The first thing to look at on this target is a tyrosine exposed in a loop, with a lysine-rich helix beside it: an aromatic ring to lean on and positive charges to pair with. The target is the gamma subunit of sarcosine oxidase from Hellea sp., possibly one domain of it, and the binder is a nanobody. Everything below, shapes and outcomes alike, is calculated; nobody has measured any of this binding.

Target sequence: MPNLNKKTAINKYRKTFKNIEIYEGPPEEIISLSSSLNDVEAFKIKFKSIFGIYPPKPNEMKDFKDGQVLWSGQGQYFLFMNTDDQYLDTRIAKEFDGTAYSTLQSDAWATIIIEGSEIFKLLERTISLDLFNAEDYYASRTISFHVSVIVIKLNKNKVKIITPRTSSNSFLEALVQTATNVSLPCPKSGSIS
Starting binder sequence: QVQLQESGGGLVQAGGSLRLSCAVSGSSVSRFDMDWYRQAPGKQRELVASLEKGGSGIYADSVKGRFTITRDNAKNTVYLQMNSLKPEDTAVYYCHAQLKRSNYPEYIKNYWGQGTQVTVSS

The predicted pose of the binder on its target:
């Protein structure tokens, strides 16, 4: 009997539009971390003890040994970890010992990667933020296609978008339509019949 | 290249004080987040004090109010002042420097000293 116990939010979608590729992010666990605001220094030292780095500043993502951590709001963070540890959220909560709370949220979110040499042709029509000029690992909440998303510039050729799982298929459809449109031949001097 | 050398450890009676030093060579101490870790026999290495570049010291609960981390840029040295020492503070103490980068690369440079023994007798 086949074990069909998990479907990804957008069914491992992947499509290439000339020099733009859109695909579902790789499997990873997503943990929401909420810091206690009544002792910020206790949280910071615990965070560094656990992950080896200070917490990210506003609008920032950081790497650590076992993944990435994203600032998502005042005292709010997402952890992205590629691990099979089914007790991950419990272990993290125990280590913070009341200075922060953690919740496994992998099933609440979908991740979409936009990658390629021409992704900003798509992104400038999709995201109102100035991602082209942003530094790598810049991250922000924004509205795109009427969906509240988090956008992360991973590098000059790669952006990650985090959407609510429940909105992920409609968001993907809009994104794909826009990518199709920017990949069509332009009627100006560069037109191809 | 970058090297960290700890000194100032030793044997001290409970309630006493010690000042550890970490001399940095090969780069300016001002470029780093500076930390003190300790490792007691049979235990994992734990962070006890941290001084972010441009910031003030922050401390583990077990040492808060008793330990103070400071930086002297002119001597290119970081200090850990340890007051009201307890037998539980007995450990090898390690200086650690972490290079902070503005472009957030996947790899952070970490430098460790060789450690200095602190023994607190009851």
């Amino acid at each position: 009997m086949p074990n069909l116990n998990k479907k990804t939010a957008i069914n491992k979608y992947r499509k290439t539009f000339k020099n733009i590729e859109i695909y579902e992010g790789p499997p990873e666990e997503i943990i929401s971390l909420s810091s206690s605001l009544n002792d910020v220094e206790a949280f910071k030292i615990k965070f560094k003890s656990i992950f080896g780095i200070y917490p990210p500043k506003p609008n920032e993502m950081k790497d650590f040994k076992d993944g990435q951590v994203l600032w998502s709001g005042q005292g709010q963070y997402f952890l992205f970890m590629n691990t099979d540890d089914q007790y991950l959220d419990t272990r993290i909560a125990k280590e913070f010992d009341g200075t922060a709370y953690s919740t496994l949220q992998s099933d609440a979110w979908a991740t979409i990667i936009i990658e390629g040499s021409e992704i900003f042709k798509l992104l400038e029509r999709t995201i109102s933020l100035d991602l082209f000029n942003a530094e790598d690992y810049y991250a922000s909440r924004t509205i795109s296609f009427h969906v509240s998303v988090i956008v992360i510039k991973l590098n000059k050729n790669k952006v990650k978008i985090i959407t609510p799982r429940t909105s992920s298929n409609s968001f993907l459809e809009a994104l794909v339509q826009t990518a199709t449109n920017v990949s069509l031949p332009c009627p100006k001097s560069g037109s191809i019949s | 290249q970058v090297q960290l050398q700890e000194s100032g450890g030793g044997l001290v009676q409970a309630g006493g004080s010690l000042r550890l030093s970490c001399a940095v060579s090969g780069s300016s101490v001002s470029r780093f987040d500076m930390d003190w870790y300790r490792q007691a026999p049979g235990k994992q290495r734990e962070l006890v004090a941290s001084l972010e570049k441009g910031g003030s010291g922050i401390y583990a609960d077990s040492v808060k109010g008793r330990f103070t981390i400071t930086r002297d840029n002119a001597k290119n040295t970081v200090y850990l002042q340890m007051n009201s020492l307890k037998p539980e503070d007995t450990a090898v103490y390690y200086c650690h420097a972490q290079l902070k980068r503005s472009n957030y690369p996947e790899y952070i440079k970490n430098y460790w000293g060789q450690g200095t023994q602190v023994t607190v007798s009851s």

Residue numbers simply count along each chain, so they won't match the usual antibody schemes.

That loop tyrosine is the target's Tyr54. In the starting model, three CDR2 residues of the binder gather around it: Ser50 hydrogen-bonds to it, Ile58 rests against it, and Glu52 touches it while forming salt bridges with the target's Lys44 and Lys57. Asp33 in CDR1 leans on the same ring. Nearby, the binder's Asp35 pairs with the target's Lys48, and framework residues Leu47 and Lys64 meet the helix and Asp39. CDR3 reaches the other side of the site, where Gln98 hydrogen-bonds to the backbone of the target's Gly52 and Tyr104 lies against its Tyr137.

Each trial edits the reference, meaning the best-ranked design so far, and a new design takes over only if it is predicted to do better. The starting binder is the first reference.

Trial 1 makes two CDR3 edits, asparagine 103 to glycine and tyrosine 104 to serine. Against the target: favorable, by a plain predicted margin, so both carry forward. The contacts don't explain it. Asn103 only grazes the target's Glu135 and Asp136, Tyr104 lies against Tyr137, and neither replacement keeps a lasting contact. Perhaps the smaller side chains let the loop settle more easily, but that is a guess about the pair, not about either edit.

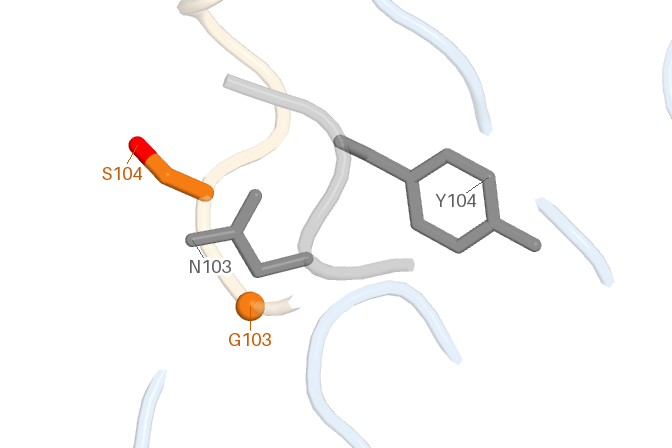
Close-up of asparagine 103 to glycine and tyrosine 104 to serine, old side chains gray and new ones orange, with no target residue (these would be blue) near enough to be drawn. Each close-up shows one of several predicted models, with close polar atoms joined by dashes; only those that persist from model to model count as bonds in the text.

Trial 2 combines aspartate 33 to tyrosine, proline 105 to glycine and glutamate 106 to proline. Engineered into the reference, the trio is predicted to loosen binding to the target by a large margin, so the reference stays. Asp33 touches the target's Tyr54, while Pro105 and Glu106 only skim Asp63. The model can't place the edited binder dependably, so its new contacts can't be read. One possible reason is that swapping glycine and proline into neighboring positions changes how the CDR3 backbone can bend.

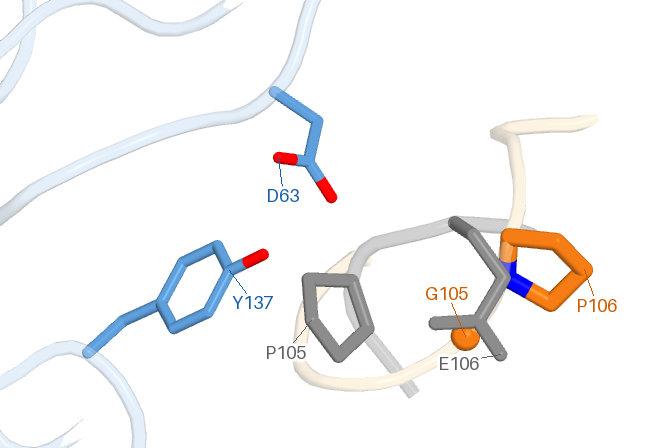
Close-up of proline 105 to glycine and glutamate 106 to proline, with the target's Asp63 and Tyr137.

Trial 3 puts two aromatics into CDR2, serine 50 to phenylalanine and glutamate 52 to tyrosine. This form of the binder is predicted to grip the target far less tightly, and it is dropped. Ser50 gives up a hydrogen bond to Tyr54, and Glu52 gives up the negative charge that pairs with Lys44 and Lys57. No trustworthy placement emerges. The lost charge is a likely contributor, since tyrosine can't form those salt bridges.

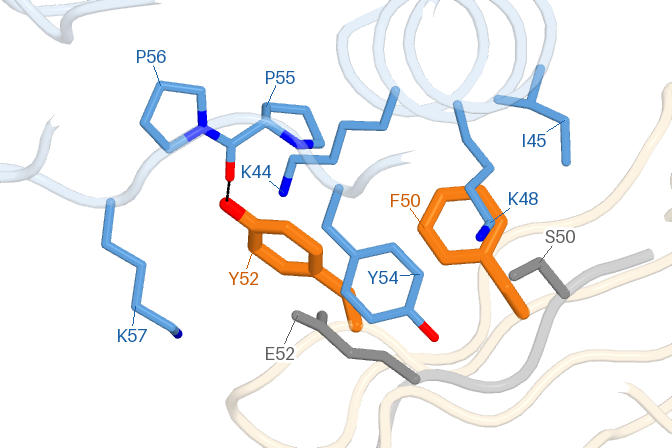
Close-up of serine 50 to phenylalanine and glutamate 52 to tyrosine, with the target's Lys44, Tyr54 and Lys57 among the residues drawn.

Trial 4 tries isoleucine 58 to lysine, glutamine 98 to asparagine and proline 105 to phenylalanine. Against the target: strongly unfavorable, as predicted, and the reference is kept. Ile58 sits among the target's Glu41, Lys44, Ile45 and Tyr54, Gln98 holds the backbone of Gly52, and Pro105 just reaches Asp63. The new arrangement is too uncertain to interpret. A lysine at 58 probably suits this patch poorly, because it swaps a greasy side chain for a positive charge near Lys44.

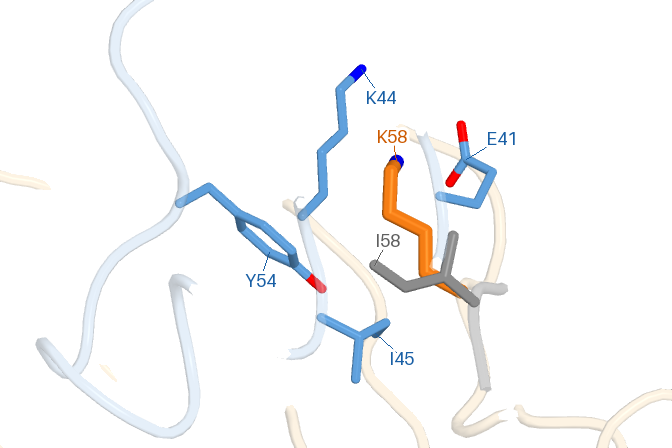
Close-up of isoleucine 58 to lysine, with the target's Glu41, Lys44, Ile45 and Tyr54.

Trial 5 pairs aspartate 33 to leucine with glutamate 106 to proline. Engineered into the reference, these edits are predicted to loosen binding greatly, so neither is kept. Asp33 again gives up its place against Tyr54, and Glu106 its light touch on Asp63. The computed pose is unreliable. Proline 106 now appears in two large drops, and its stiff backbone may be a problem, but position 33 changes both times, so the two can't be separated.

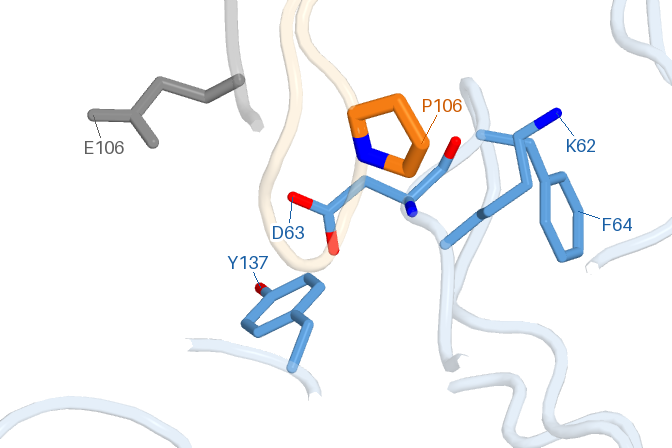
Close-up of glutamate 106 to proline, with the target's Lys62, Asp63, Phe64 and Tyr137.

Trial 6 changes leucine 51 to tyrosine and tyrosine 59 to phenylalanine. This form is predicted to grip the target far less tightly, and the reference stands. That is hard to account for from the contacts: Leu51 only brushes Tyr54, and Tyr59 only brushes Ile45. The edited binder has no dependable pose to help. The larger side chain at 51 might disturb CDR2 from within, but nothing here tests that.

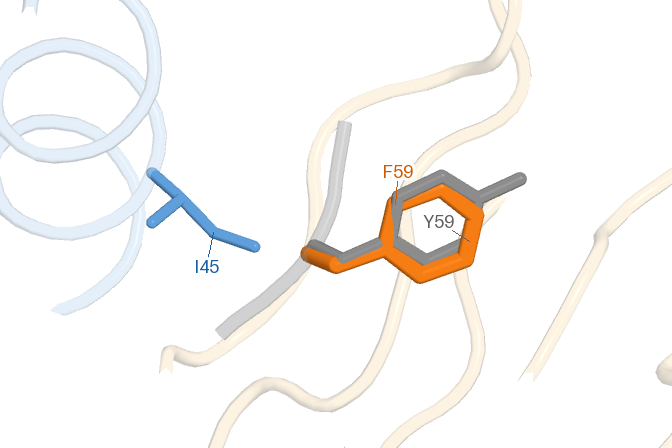
Close-up of tyrosine 59 to phenylalanine, with the target's Ile45.

Trial 7 introduces two valines, glutamate 52 to valine and proline 105 to valine. Against the target: unfavorable in the prediction, and by a lot, so the reference is unchanged. Glu52 is the residue bridging Lys44 and Lys57, whereas Pro105 has only a faint contact with Asp63. The modelled position is again unreliable. The likeliest reason is charge, since valine has none to offer the two lysines.

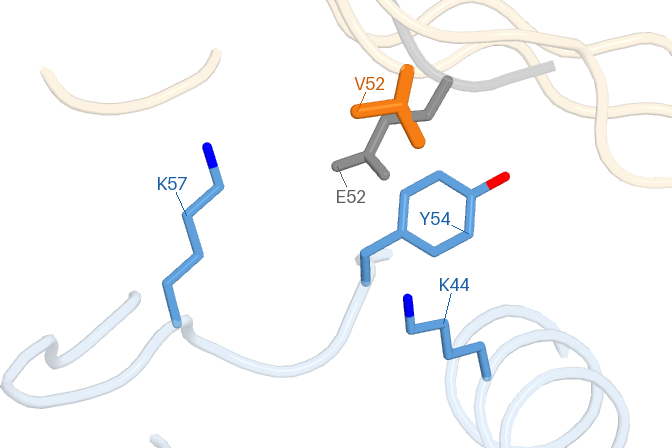
Close-up of glutamate 52 to valine, with the target's Lys44, Tyr54 and Lys57.

Trial 8 edits arginine 31 to isoleucine and lysine 100 to aspartate. Engineered into the reference, the pair is predicted to tighten binding plainly, and it becomes the new reference. Residue 31 has no lasting contact before or after. Lys100 only grazes the target's Lys62, while Asp100 forms a salt bridge with it, and Pro105 now rests on Asp63. Replacing a like charge with an opposite one is a sensible explanation, though arginine 31 to isoleucine isn't tested alone.

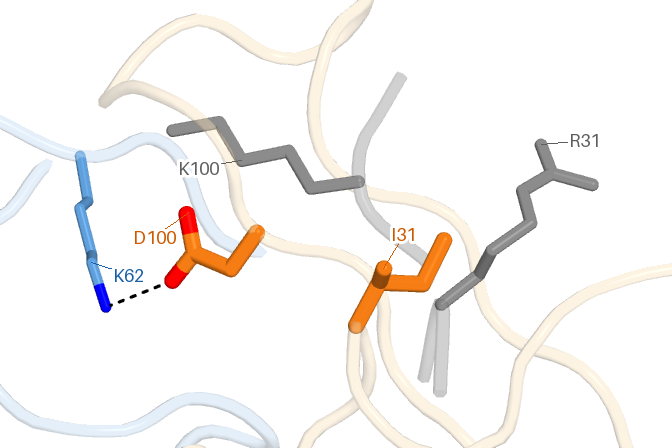
Close-up of arginine 31 to isoleucine and lysine 100 to aspartate, with the target's Lys62.

Trial 9 takes aspartate 35 to leucine, glycine 103 to alanine and isoleucine 108 to tryptophan. This form is predicted to grip the target much less tightly, so all three are discarded. Asp35 has a salt bridge with Lys48, Gly103 shares a backbone-to-backbone hydrogen bond with Asp63, and Ile108 lightly touches Ile53 and Asp63. What replaces these contacts can't be said with confidence. Leucine's inability to pair with Lys48 is a reasonable suspect.

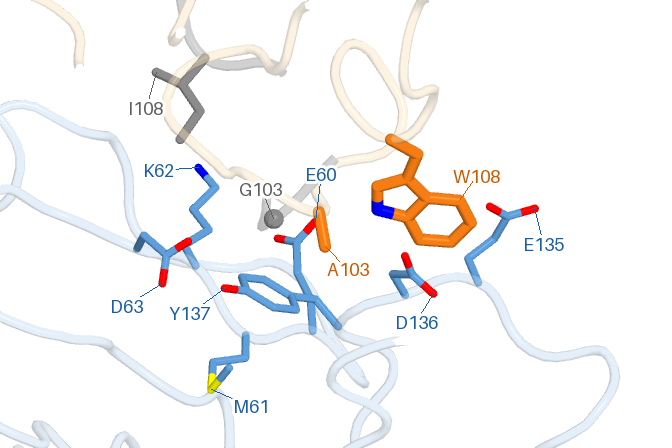
Close-up of glycine 103 to alanine and isoleucine 108 to tryptophan, with the target's Lys62, Asp63 and Tyr137 among the residues drawn.

Trial 10 combines isoleucine 58 to phenylalanine with proline 105 to aspartate. Against the target: unfavorable, a plain predicted loss, and the reference remains. Phe58 keeps all four of isoleucine's neighbors, Glu41, Lys44, Ile45 and Tyr54. Residue 105 changes more: proline lies against Asp63 and Tyr137, and aspartate holds neither. Repulsion between Asp105 and the target's Asp63 could explain that.

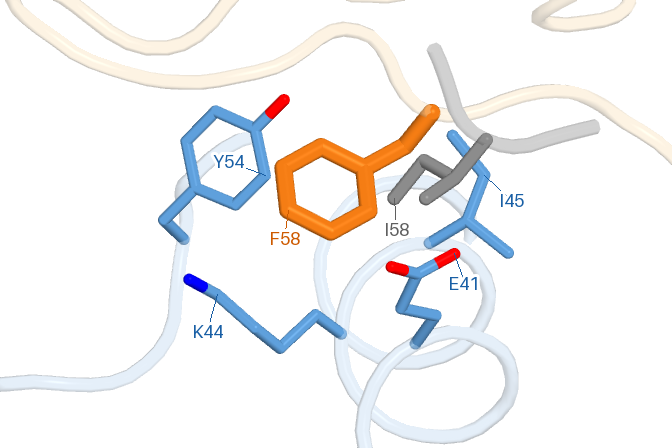
Close-up of isoleucine 58 to phenylalanine, with the target's Glu41, Lys44, Ile45 and Tyr54.

Trial 11 makes three CDR3 edits, serine 102 to glycine, proline 105 to tyrosine and tyrosine 107 to asparagine. Engineered into the reference, they are predicted to tighten binding plainly, and all three carry forward. Tyr105 lies along Asp63, Phe64 and Lys65, and its backbone hydrogen-bonds to Asp63. Ser104 now also rests on Tyr137. Residue 102 stays marginal, and 107 has no lasting contact either way. The broad aromatic side chain at 105 probably helps by covering more of the strand, but the three edits aren't separated.

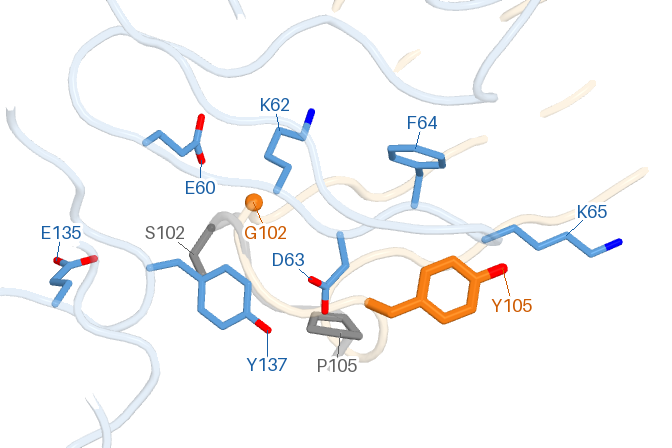
Close-up of serine 102 to glycine and proline 105 to tyrosine, with the target's Asp63, Phe64, Lys65 and Tyr137 among the residues drawn.

Trial 12 tests tyrosine 105 to histidine and isoleucine 108 to leucine. This form is predicted to grip the target about as tightly, so the reference doesn't change. His105 keeps the backbone hydrogen bond and its contact with Asp63, but loses Phe64 and Lys65. Leu108 still sits against Ile53, as isoleucine does. Both swaps are fairly conservative in character, which fits the near-tie.

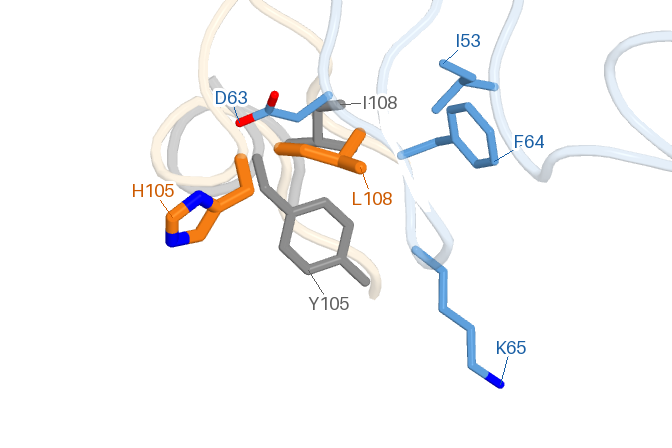
Close-up of tyrosine 105 to histidine and isoleucine 108 to leucine, with the target's Ile53, Asp63, Phe64 and Lys65.

Trial 13 edits glutamate 52 to aspartate and aspartate 100 to tyrosine. Against the target: unfavorable, again a plain predicted loss, and the reference holds. Asp52 stays on Tyr54 and gains a backbone hydrogen bond to it, but loses both lysine salt bridges. Tyr100 lies on Lys62 without pairing with it. CDR3 also loses Gln98's bond to Lys48, Gly103's to Asp63 and Ser104's contact with Tyr137, while Lys64 gains a salt bridge with Asp39. The lost charge pairs probably outweigh the gains.

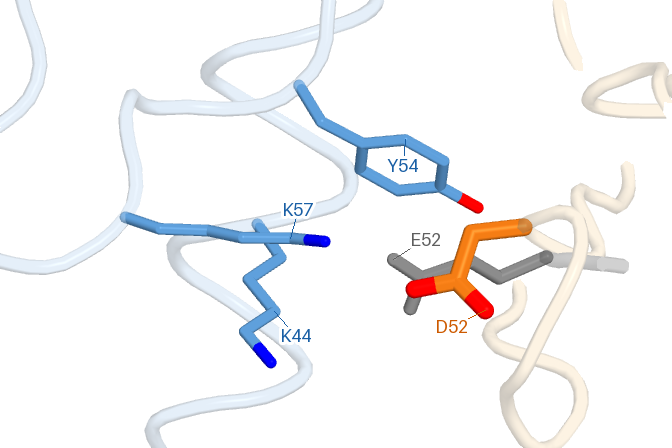
Close-up of glutamate 52 to aspartate, with the target's Lys44, Tyr54 and Lys57.

Trial 14 changes serine 56 to leucine and tyrosine 59 to asparagine. Engineered into the reference, the pair is predicted to preserve binding, with no real gain, so it isn't adopted. Ser56 loses only a glancing contact with Glu41, and residue 59 skims Ile45 either way. Ile58 does lose its contacts with Lys44 and Tyr54. The small direct role of both edited positions fits the result.

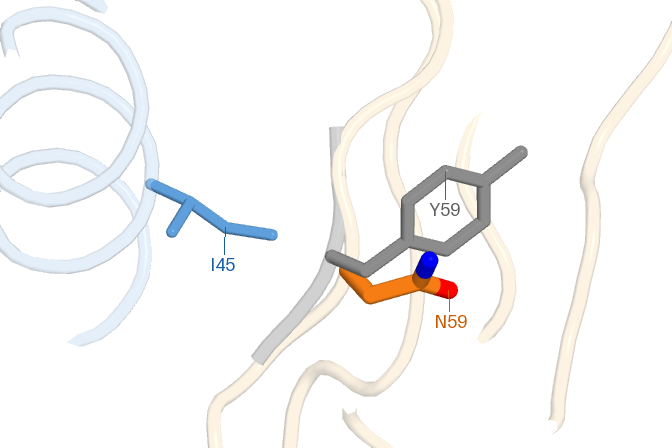
Close-up of tyrosine 59 to asparagine, with the target's Ile45.

Trial 15 brings in three charged residues, leucine 51 to lysine, glycine 102 to arginine and glycine 103 to glutamate. This form is predicted to grip the target less tightly, by a plain margin, and is set aside. Lys51 still only brushes Tyr54, and Arg102 gains a contact with Glu60. Glu103, however, loses the backbone bond to Asp63 and ends up near Asp136 and Tyr137, while Gln98's bond to Lys48 and Ser104's contact with Tyr137 also go. Negative charge near Asp136 may be part of the cost.

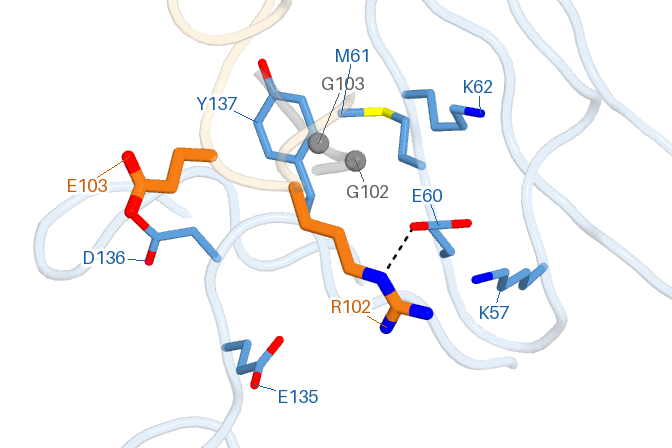
Close-up of glycine 102 to arginine and glycine 103 to glutamate, with the target's Glu60, Asp63's neighbor Lys62, Asp136 and Tyr137 among the residues drawn.

The overall best is therefore the design from trial 11, predicted to be far better than the starting binder.

Final binder sequence: QVQLQESGGGLVQAGGSLRLSCAVSGSSVSIFDMDWYRQAPGKQRELVASLEKGGSGIYADSVKGRFTITRDNAKNTVYLQMNSLKPEDTAVYYCHAQLDRGGSYENIKNYWGQGTQVTVSS

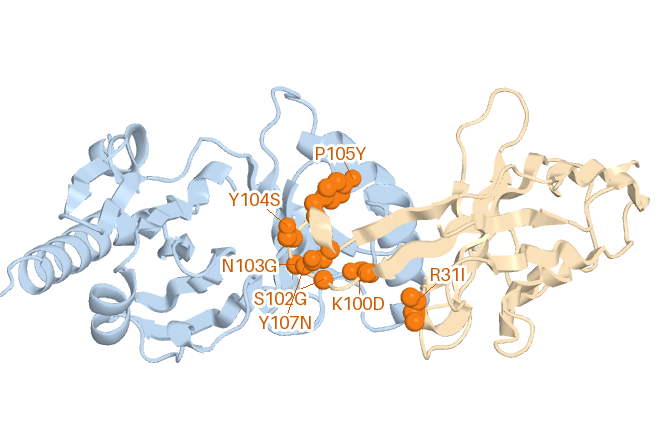
The whole final complex, target pale blue and binder pale orange, with side chains that differ from the start shown as orange spheres.

So what does this target want? The predictions favor negative charge facing its lysines. Glu52 bridges Lys44 and Lys57, and tyrosine, valine and even the shorter aspartate all come with losses, though always alongside another edit. Asp35 pairs with Lys48, and Asp100 with Lys62, where both lysine and tyrosine rank lower in their combinations.

Around Tyr54, the favored set is Asp33, Ser50 and a greasy Ile58. Lysine at 58 coincides with a large drop. Phenylalanine keeps the contacts there, so its weaker result may belong to its partner edit.

In CDR3, position 105 seems to like a broad ring along Asp63, Phe64 and Lys65. Tyrosine does well and histidine about equally, but phenylalanine sits in a failed combination, so a ring alone is no guarantee. Aspartate there is best avoided. Keep glycine at 103, where its backbone meets Asp63, and a modest greasy residue at 108 against Ile53. Treat proline at 106 with suspicion rather than as a proven fault.